Interviewer: The target is an AP2-like integrase N-terminal domain-containing protein from Eubacteriales.

Target sequence: MVYKDSKNGKYRGCFSAGGKRVKLKYWNTPEEAFTEYKTVKEKIIKEYAERYRGQIDEKVYNAMMEWEIEITD

Starting nanobody, numbered sequentially along the chain: QVQLVESGGGLVQAGGSLRLSCAASGFTSNIIIIRWYRQAPGKEREWVAAIEIKNGGTYYADSVKGRFTISRDNAKNTVYLQMNSLKPEDTAVYYCNVISLGFDITLREYWGQGTQVTVSA

Here is the predicted structure of the unmutated complex.
């Protein structure tokens, strides 16, 4: 999700993956921060889909590989 | 609170049609795929159809291809199963199934309570 930092007034994406907090770069606009968030999170979702391959339904794997992050995500 | 509510089941003569609905509510994470399963008396639950939420891709079990159509209403977060040319062998409790992808990239699975479909000879 994209957050505004109250101290510097800038925006960044943050989320959790594999029990680790991922904090992305600071940007001047929420739109720029979302672009990075979408790119990074979609890559990680695809990496997790590959880890699950053979353990999950192939249709679920395909849905993860094709998932597009929206601003509400 | 997550809820999956199936509806549209009933009694129909062979050759008839029914439309099942699955209304999904209370999800805070992304629904990525919705599936239909069915369970006849004394048998194991079997997969029937699936729809991918983002791209609309659909999948069918061989036993229902050409007779059943899965679709969705984006505005209502509702998935449908149109069942045509029904046979007595289609008699079962039909279940809606949802796979969600959490913000932490964790998959979770949810089941509805089911709706009865009975096809008389």
């Amino acid at each position: 999700m994209v957050y505004k930092d109250s101290k510097n007034g800038k925006y960044r994406g943050c989320f959790s993956a594999g029990g680790k907090r991922v904090k992305l770069k600071y940007w001047n606009t929420p739109e720029e921060a979302f672009t990075e968030y979408k790119t990074v999170k979609e890559k990680i979702i695809k990496e997790y889909a590959e880890r699950y391959r053979g353990q999950i339904d192939e249709k679920v794997y395909n849905a993860m590989m094709e998932w597009e992050i929206e601003i509400t995500d | 609170q997550v809820q999956l509510v199936e509806s549209g089941g009933g009694l129909v003569q062979a050759g008839g049609s029914l439309r099942l609905s699955c209304a999904a509510s209370g999800f805070t994470s992304n629904i990525i795929i919705i599936r239909w399963y069915r369970q006849a008396p004394g048998k194991e639950r079997e997969w029937v159809a699936a729809i991918e939420i983002k791209n609309g891709g659909t999948y069918y079990a061989d036993s229902v291809k050409g007779r059943f159509t899965i679709s969705r209403d984006n505005a209502k977060n509702t998935v449908y199963l149109q069942m045509n040319s029904l046979k007595p062998e289609d008699t079962a409790v039909y279940y809606c199934n949802v796979i969600s992808l959490g913000f932490d990239i964790t998959l979770r699975e949810y089941w509805g309570q089911g709706t009865q479909v009975t096809v008389s000879a």

Designer: Every structure and outcome here is a computed prediction, untested by experiment.

Interviewer: Do the binder substitutions E52F and I105L together tend to improve or spoil binding?

Designer: They are predicted to spoil it badly. In the starting design, E52 in CDR2 sits near the target's like-charged E66, while I105 in CDR3 packs against target K41, I44, I45 and Y48. Removing a charge repulsion sounds helpful, but the variant has no reliable pose, and neither substitution can be singled out.

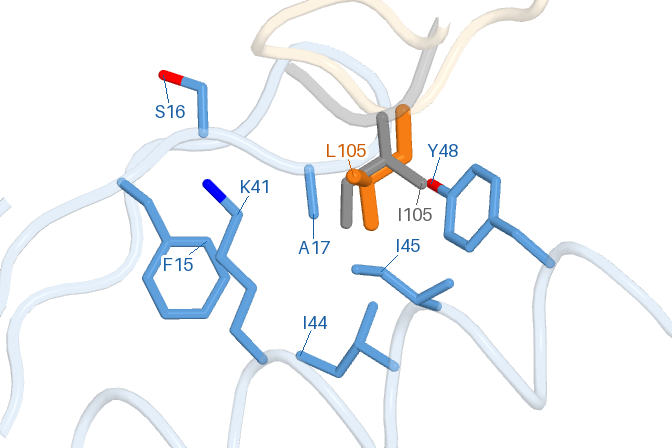
I105L beside target K41, I44, I45 and Y48, with the old side chain gray, the new one orange and target residues blue. Throughout, dashed lines are the polar contacts of just the one model drawn; the text goes by what most predictions agree on, which may be fewer bonds.

Interviewer: What do N30I and D104G do to binding?

Designer: Decline, and a steep one in the prediction. N30 in CDR1 rests on the target's W67 and hydrogen-bonds to its D73, and D104 in CDR3 touches target S16. Isoleucine's side chain cannot hydrogen-bond, and glycine may loosen the loop, but there is no trustworthy pose to check either idea against.

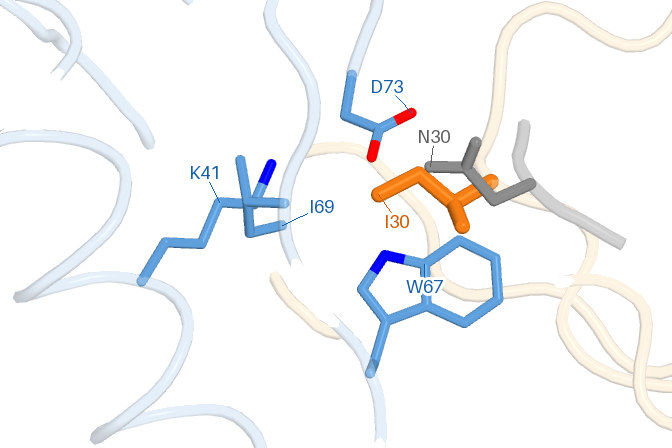
N30I with target K41, W67, I69 and D73.

Interviewer: Does L101P leave affinity intact?

Designer: No, predicted affinity drops sharply. L101 in CDR3 lies against the target's I45, and with proline the complex has no dependable arrangement. Proline shortens the hydrophobic reach and constrains the backbone, so it may disturb both the contact and the loop.

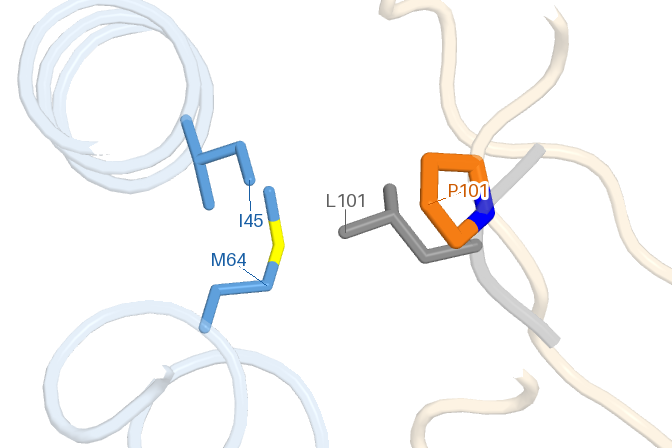
L101P with target I45 and M64.

Interviewer: Is the variant with I33M and Y59W better than, worse than or the same as the incumbent, our best design so far?

Designer: Better, by prediction, so both substitutions carry forward. Binder positions 33 in CDR1 and 59 in CDR2 pack against the target's K59 before and after. Flexible methionine or a broader ring could suit the lysine's hydrocarbon stem, though their effects are not separated. Binder L101 also gains target W67, while binder I32, A50 and N55 lose their respective contacts with target A63, K59 and E66.

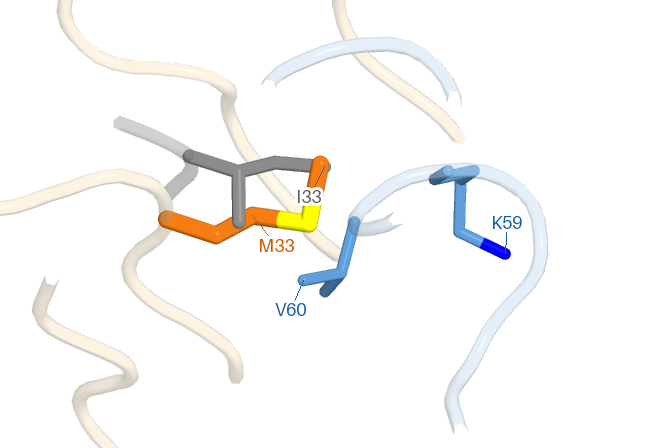
I33M with target K59 and V60.

Interviewer: Frankly, are F103G and L107M, both in CDR3, bad news for binding?

Designer: Yes, modelled binding suffers greatly. Glycine keeps the backbone hydrogen bond from binder position 103 to target K41. L107 packs against the target's Y52, I56, V60 and M64, whereas methionine gives up Y52 and V60 and reaches Y48, adding a backbone hydrogen bond there. Binder I105 loses Y48, and binder I32 and L101 lose target W67. The hydrophobic packing seems to shift unfavorably, through either substitution or both.

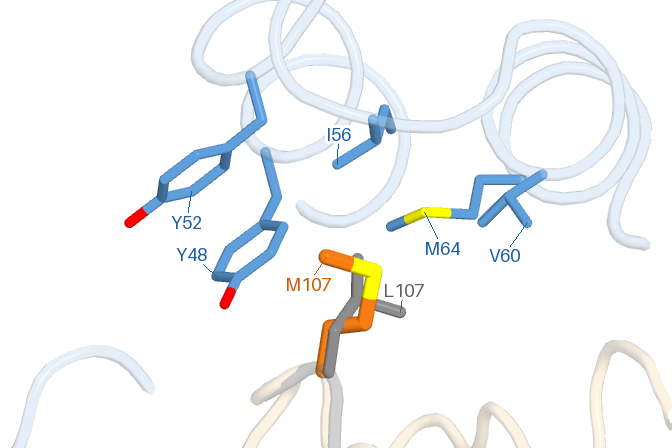
L107M with target Y48, Y52, I56, V60 and M64.

Interviewer: Do F103H, D104T, I105L and L107G tend to help or harm binding?

Designer: They are expected to harm it severely, and no credible pose emerges. This stretch of CDR3 normally meets target S16, K41 and the hydrophobic surface from I44 to M64. Glycine at 107 removes an entire packing side chain, a plausible cost, but the other changes confound it.

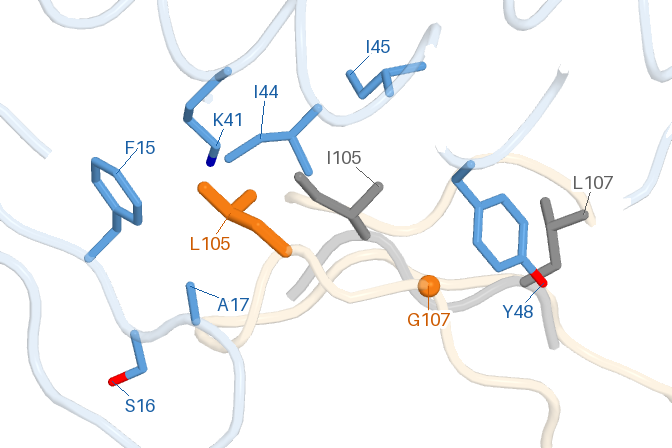
I105L and L107G with target F15, K41, I44, I45 and Y48.

Interviewer: A verdict on the effect of K54M, W59Y, I105L and T106F?

Designer: Decline, predicted to be large. K54 in CDR2 lies on the target's W67 and hydrogen-bonds to its E68 backbone, a bond methionine's side chain cannot make. Binder W59 covers target K59, and binder T106 only grazes target Y52. No convincing pose remains. Every variant so far containing I105L has lost its pose, which casts suspicion on it, although it never appears alone.

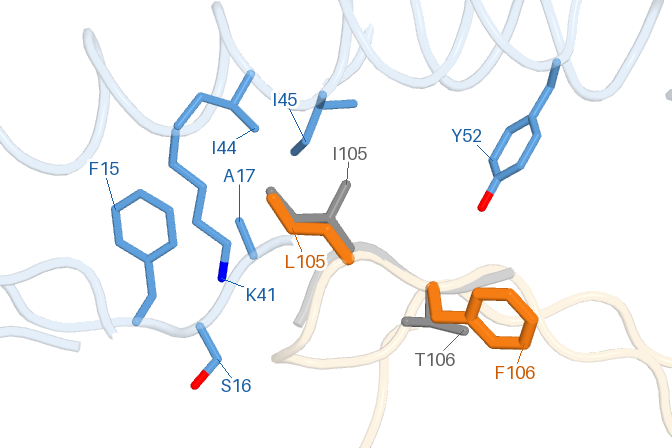
I105L and T106F, laid onto the earlier design's pose, with target K41, I44, I45 and Y52.

Interviewer: Does affinity survive K54R, G57R, W59Y and R108K?

Designer: Yes, computed affinity is about the same, and the incumbent stays. Binder R54 keeps the lysine's contacts and adds salt bridges to target E70 and D73. R57 in CDR2 pairs with target E66, where glycine had no steady contact. Binder Y59 still meets target K59, binder position 108 stays uninvolved, and binder D104 gains a backbone hydrogen bond with target G18. These additions bring no net gain, and the contacts don't say why.

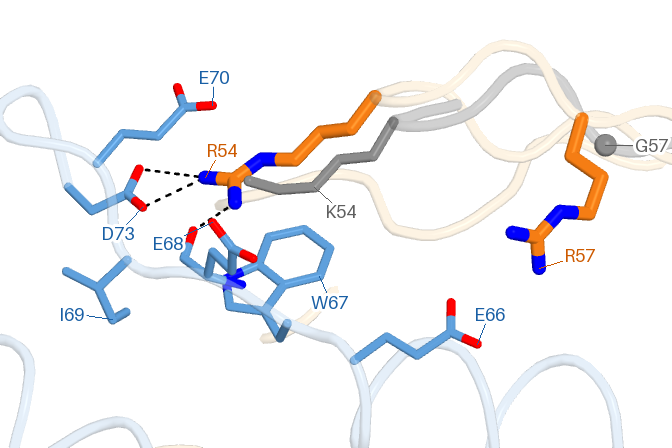
K54R and G57R with target E66, W67, E68, E70 and D73.

Interviewer: How do I32L, R35Q, K54R and I105T compare with the incumbent: better, worse or the same?

Designer: Far worse, in the prediction. Binder L32 keeps target W67 and adds A63, and R54 again pairs with target E70 and D73. However, R35 in CDR1 had a salt bridge to target D57, and glutamine merely brushes target K59. Smaller, polar T105 loses the target's F15 and Y48. Those losses are the likeliest causes, though neither is isolated.

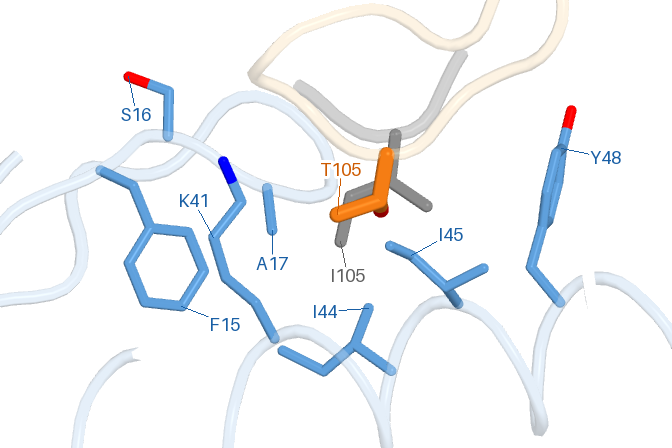
I105T with target F15, K41, I44, I45 and Y48.

Interviewer: Honestly, is F103S bad news?

Designer: No, it is predicted to be roughly neutral, and the incumbent stays. Serine keeps the hydrogen bond to target K41, since that comes from the binder's backbone, though binder I105 loses target F15. The aromatic ring appears dispensable here.

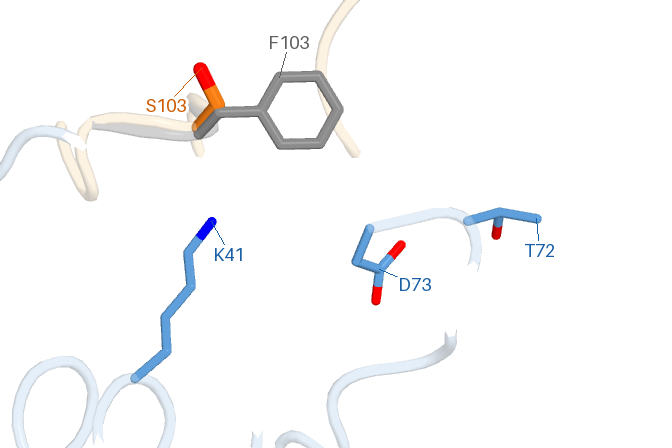
F103S with target K41, T72 and D73.

Interviewer: Does R35Y tend to improve or spoil binding?

Designer: It is predicted to improve it, and this variant becomes the incumbent. The salt bridge to target D57 gives way to a hydrogen bond plus packing against that residue. A rigid ring with a polar tip may fit this spot better than flexible arginine. Nearby, binder M33 gains target V60 and binder A50 regains target K59, although binder I32 and L101 lose target W67 and binder I105 loses target F15.

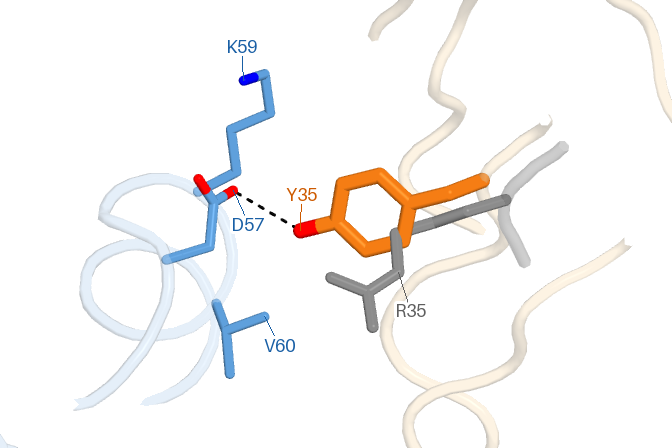
R35Y with target D57, K59 and V60.

Interviewer: And Y35N?

Designer: Decline, according to the prediction. Tyrosine's bond and packing with target D57 disappear, and binder A50 loses target K59. Asparagine makes no steady contact. It can hydrogen-bond, but is probably too short to reach.

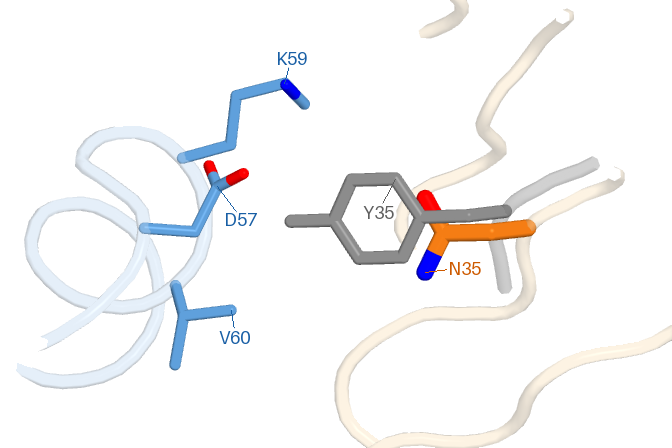
Y35N with target D57, K59 and V60.

Interviewer: Do Y35P and K54R leave affinity intact?

Designer: No, expected affinity drops. Proline also loses target D57 and finds no replacement. Binder R54 adds a salt bridge to target D73 while keeping the lysine's links to W67, E68 and E70. Given the asparagine result, position 35 is the likelier cause, and the extra charge pairing does not make up for it.

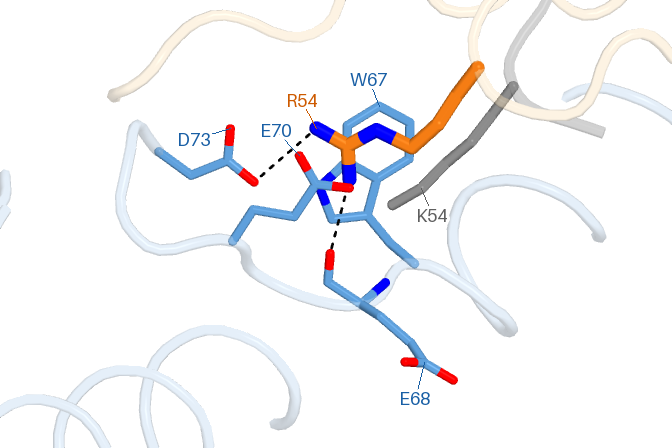
K54R with target W67, E68, E70 and D73.

Interviewer: Is L107N better, worse or the same?

Designer: Much worse, as modelled. Leucine sits against the target's I56, V60 and M64, while asparagine holds no lasting contact, and binder F103 loses its backbone bond to target K41. A polar amide seems poorly suited to this greasy patch.

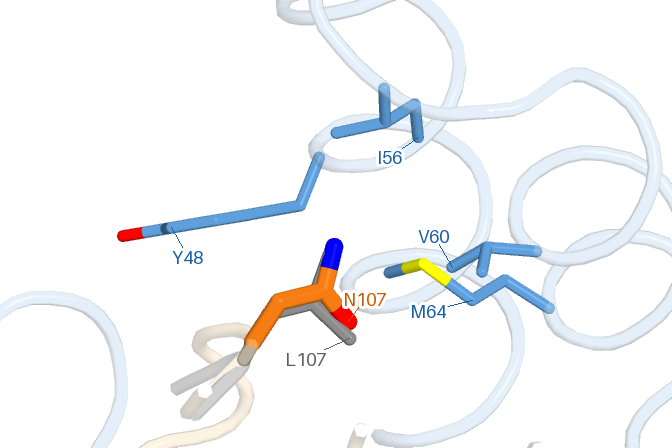
L107N with target Y48, I56, V60 and M64.

Interviewer: Plainly, is L107F bad news?

Designer: Yes, predicted binding suffers, though less than with asparagine. Phenylalanine keeps leucine's partners and adds target Y48 and Y52, with a backbone hydrogen bond to Y48. Yet binder F103 again loses its bond to target K41. The bulky ring may displace the loop, so touching more of the target need not mean fitting it better.

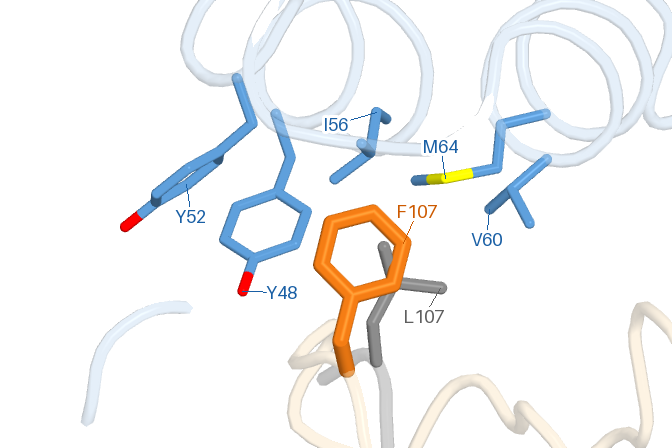
L107F with target Y48, Y52, I56, V60 and M64.

Interviewer: Do M33I, G57R, T106V and L107I tend to strengthen or weaken binding?

Designer: They are predicted to strengthen it, and all carry forward. Binder I33 keeps target K59, and binder I107 keeps target I56 and M64, but both lose target V60. Binder R57 has no steady partner this time, and V106 just skims target G18, where threonine had no regular contact. Elsewhere, binder I32 and L101 regain target W67, and binder D104 forms a backbone-to-backbone hydrogen bond with G18. The beta-branched hydrophobic residues may help seat CDR3, but no single substitution can take the credit.

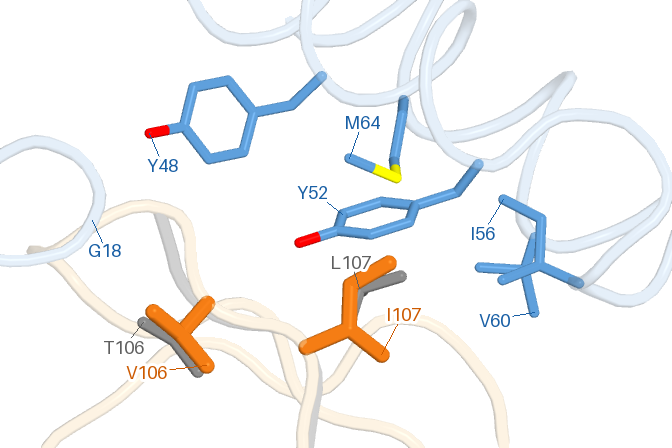
L107I and T106V with target G18, Y48, I56, V60 and M64.

Interviewer: A verdict on N30S, Y35R, W59Y and I107L?

Designer: Decline, and the computed drop is large. Binder S30 stays on target W67 but loses the hydrogen bond to D73. Binder R35 restores the salt bridge to target D57, binder Y59 keeps target K59, and binder L107 regains target V60. Meanwhile, CDR3 loses its backbone bonds to target K41 and G18 and its packing on W67. Those losses may contribute, as may undoing the favorable tyrosine at 35.

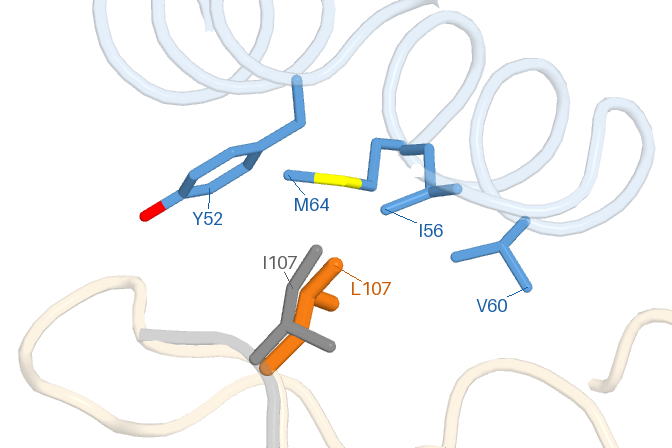
I107L with target Y52, I56, V60 and M64.

Interviewer: Which design comes out best overall?

Designer: The incumbent carrying R35Y, G57R, Y59W, T106V and L107I relative to the start. It is predicted to bind far better than the starting nanobody, with a confidently modelled interface.

Its sequence is: QVQLVESGGGLVQAGGSLRLSCAASGFTSNIIIIYWYRQAPGKEREWVAAIEIKNGRTWYADSVKGRFTISRDNAKNTVYLQMNSLKPEDTAVYYCNVISLGFDIVIREYWGQGTQVTVSA

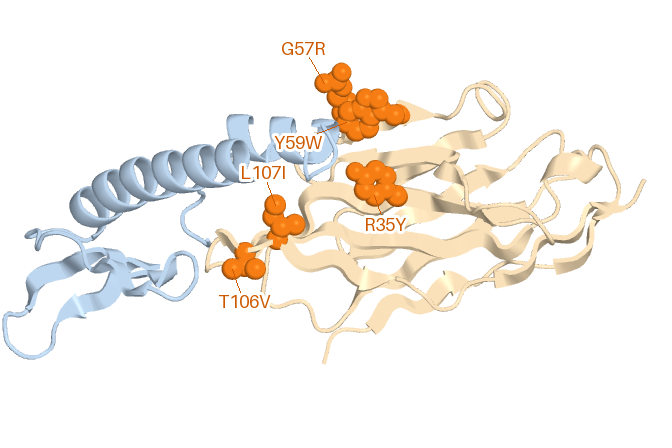
The whole final complex, with the target pale blue, the binder pale orange and side chains that differ from the start as orange spheres.

Interviewer: What does this target want from a binder?

Designer: The predictions favor aliphatic CDR3 side chains against its hydrophobic helical surface: binder L101 on target I45 and W67, I105 on target F15, I44, I45 and Y48, and isoleucine or leucine at 107 on target I56 and M64. They disfavor proline at 101 and either asparagine or a bulky ring at 107. Keeping I105 looks prudent, though it was only ever changed alongside other positions. Binder 103 tolerates serine, apparently because its backbone holds target K41, and the backbone of binder 104 pairs with target G18.

At binder position 35, they favor tyrosine reaching target D57 over arginine, and disfavor short side chains that lose the contact. The best design also surrounds target K59 with binder I33, A50 and W59, and target W67 with binder N30, I32 and K54, while N30 and K54 bond to the acidic residues nearby. Extra salt bridges show no clear predicted benefit, so preserving the close hydrophobic fit and the reach to D57 comes first.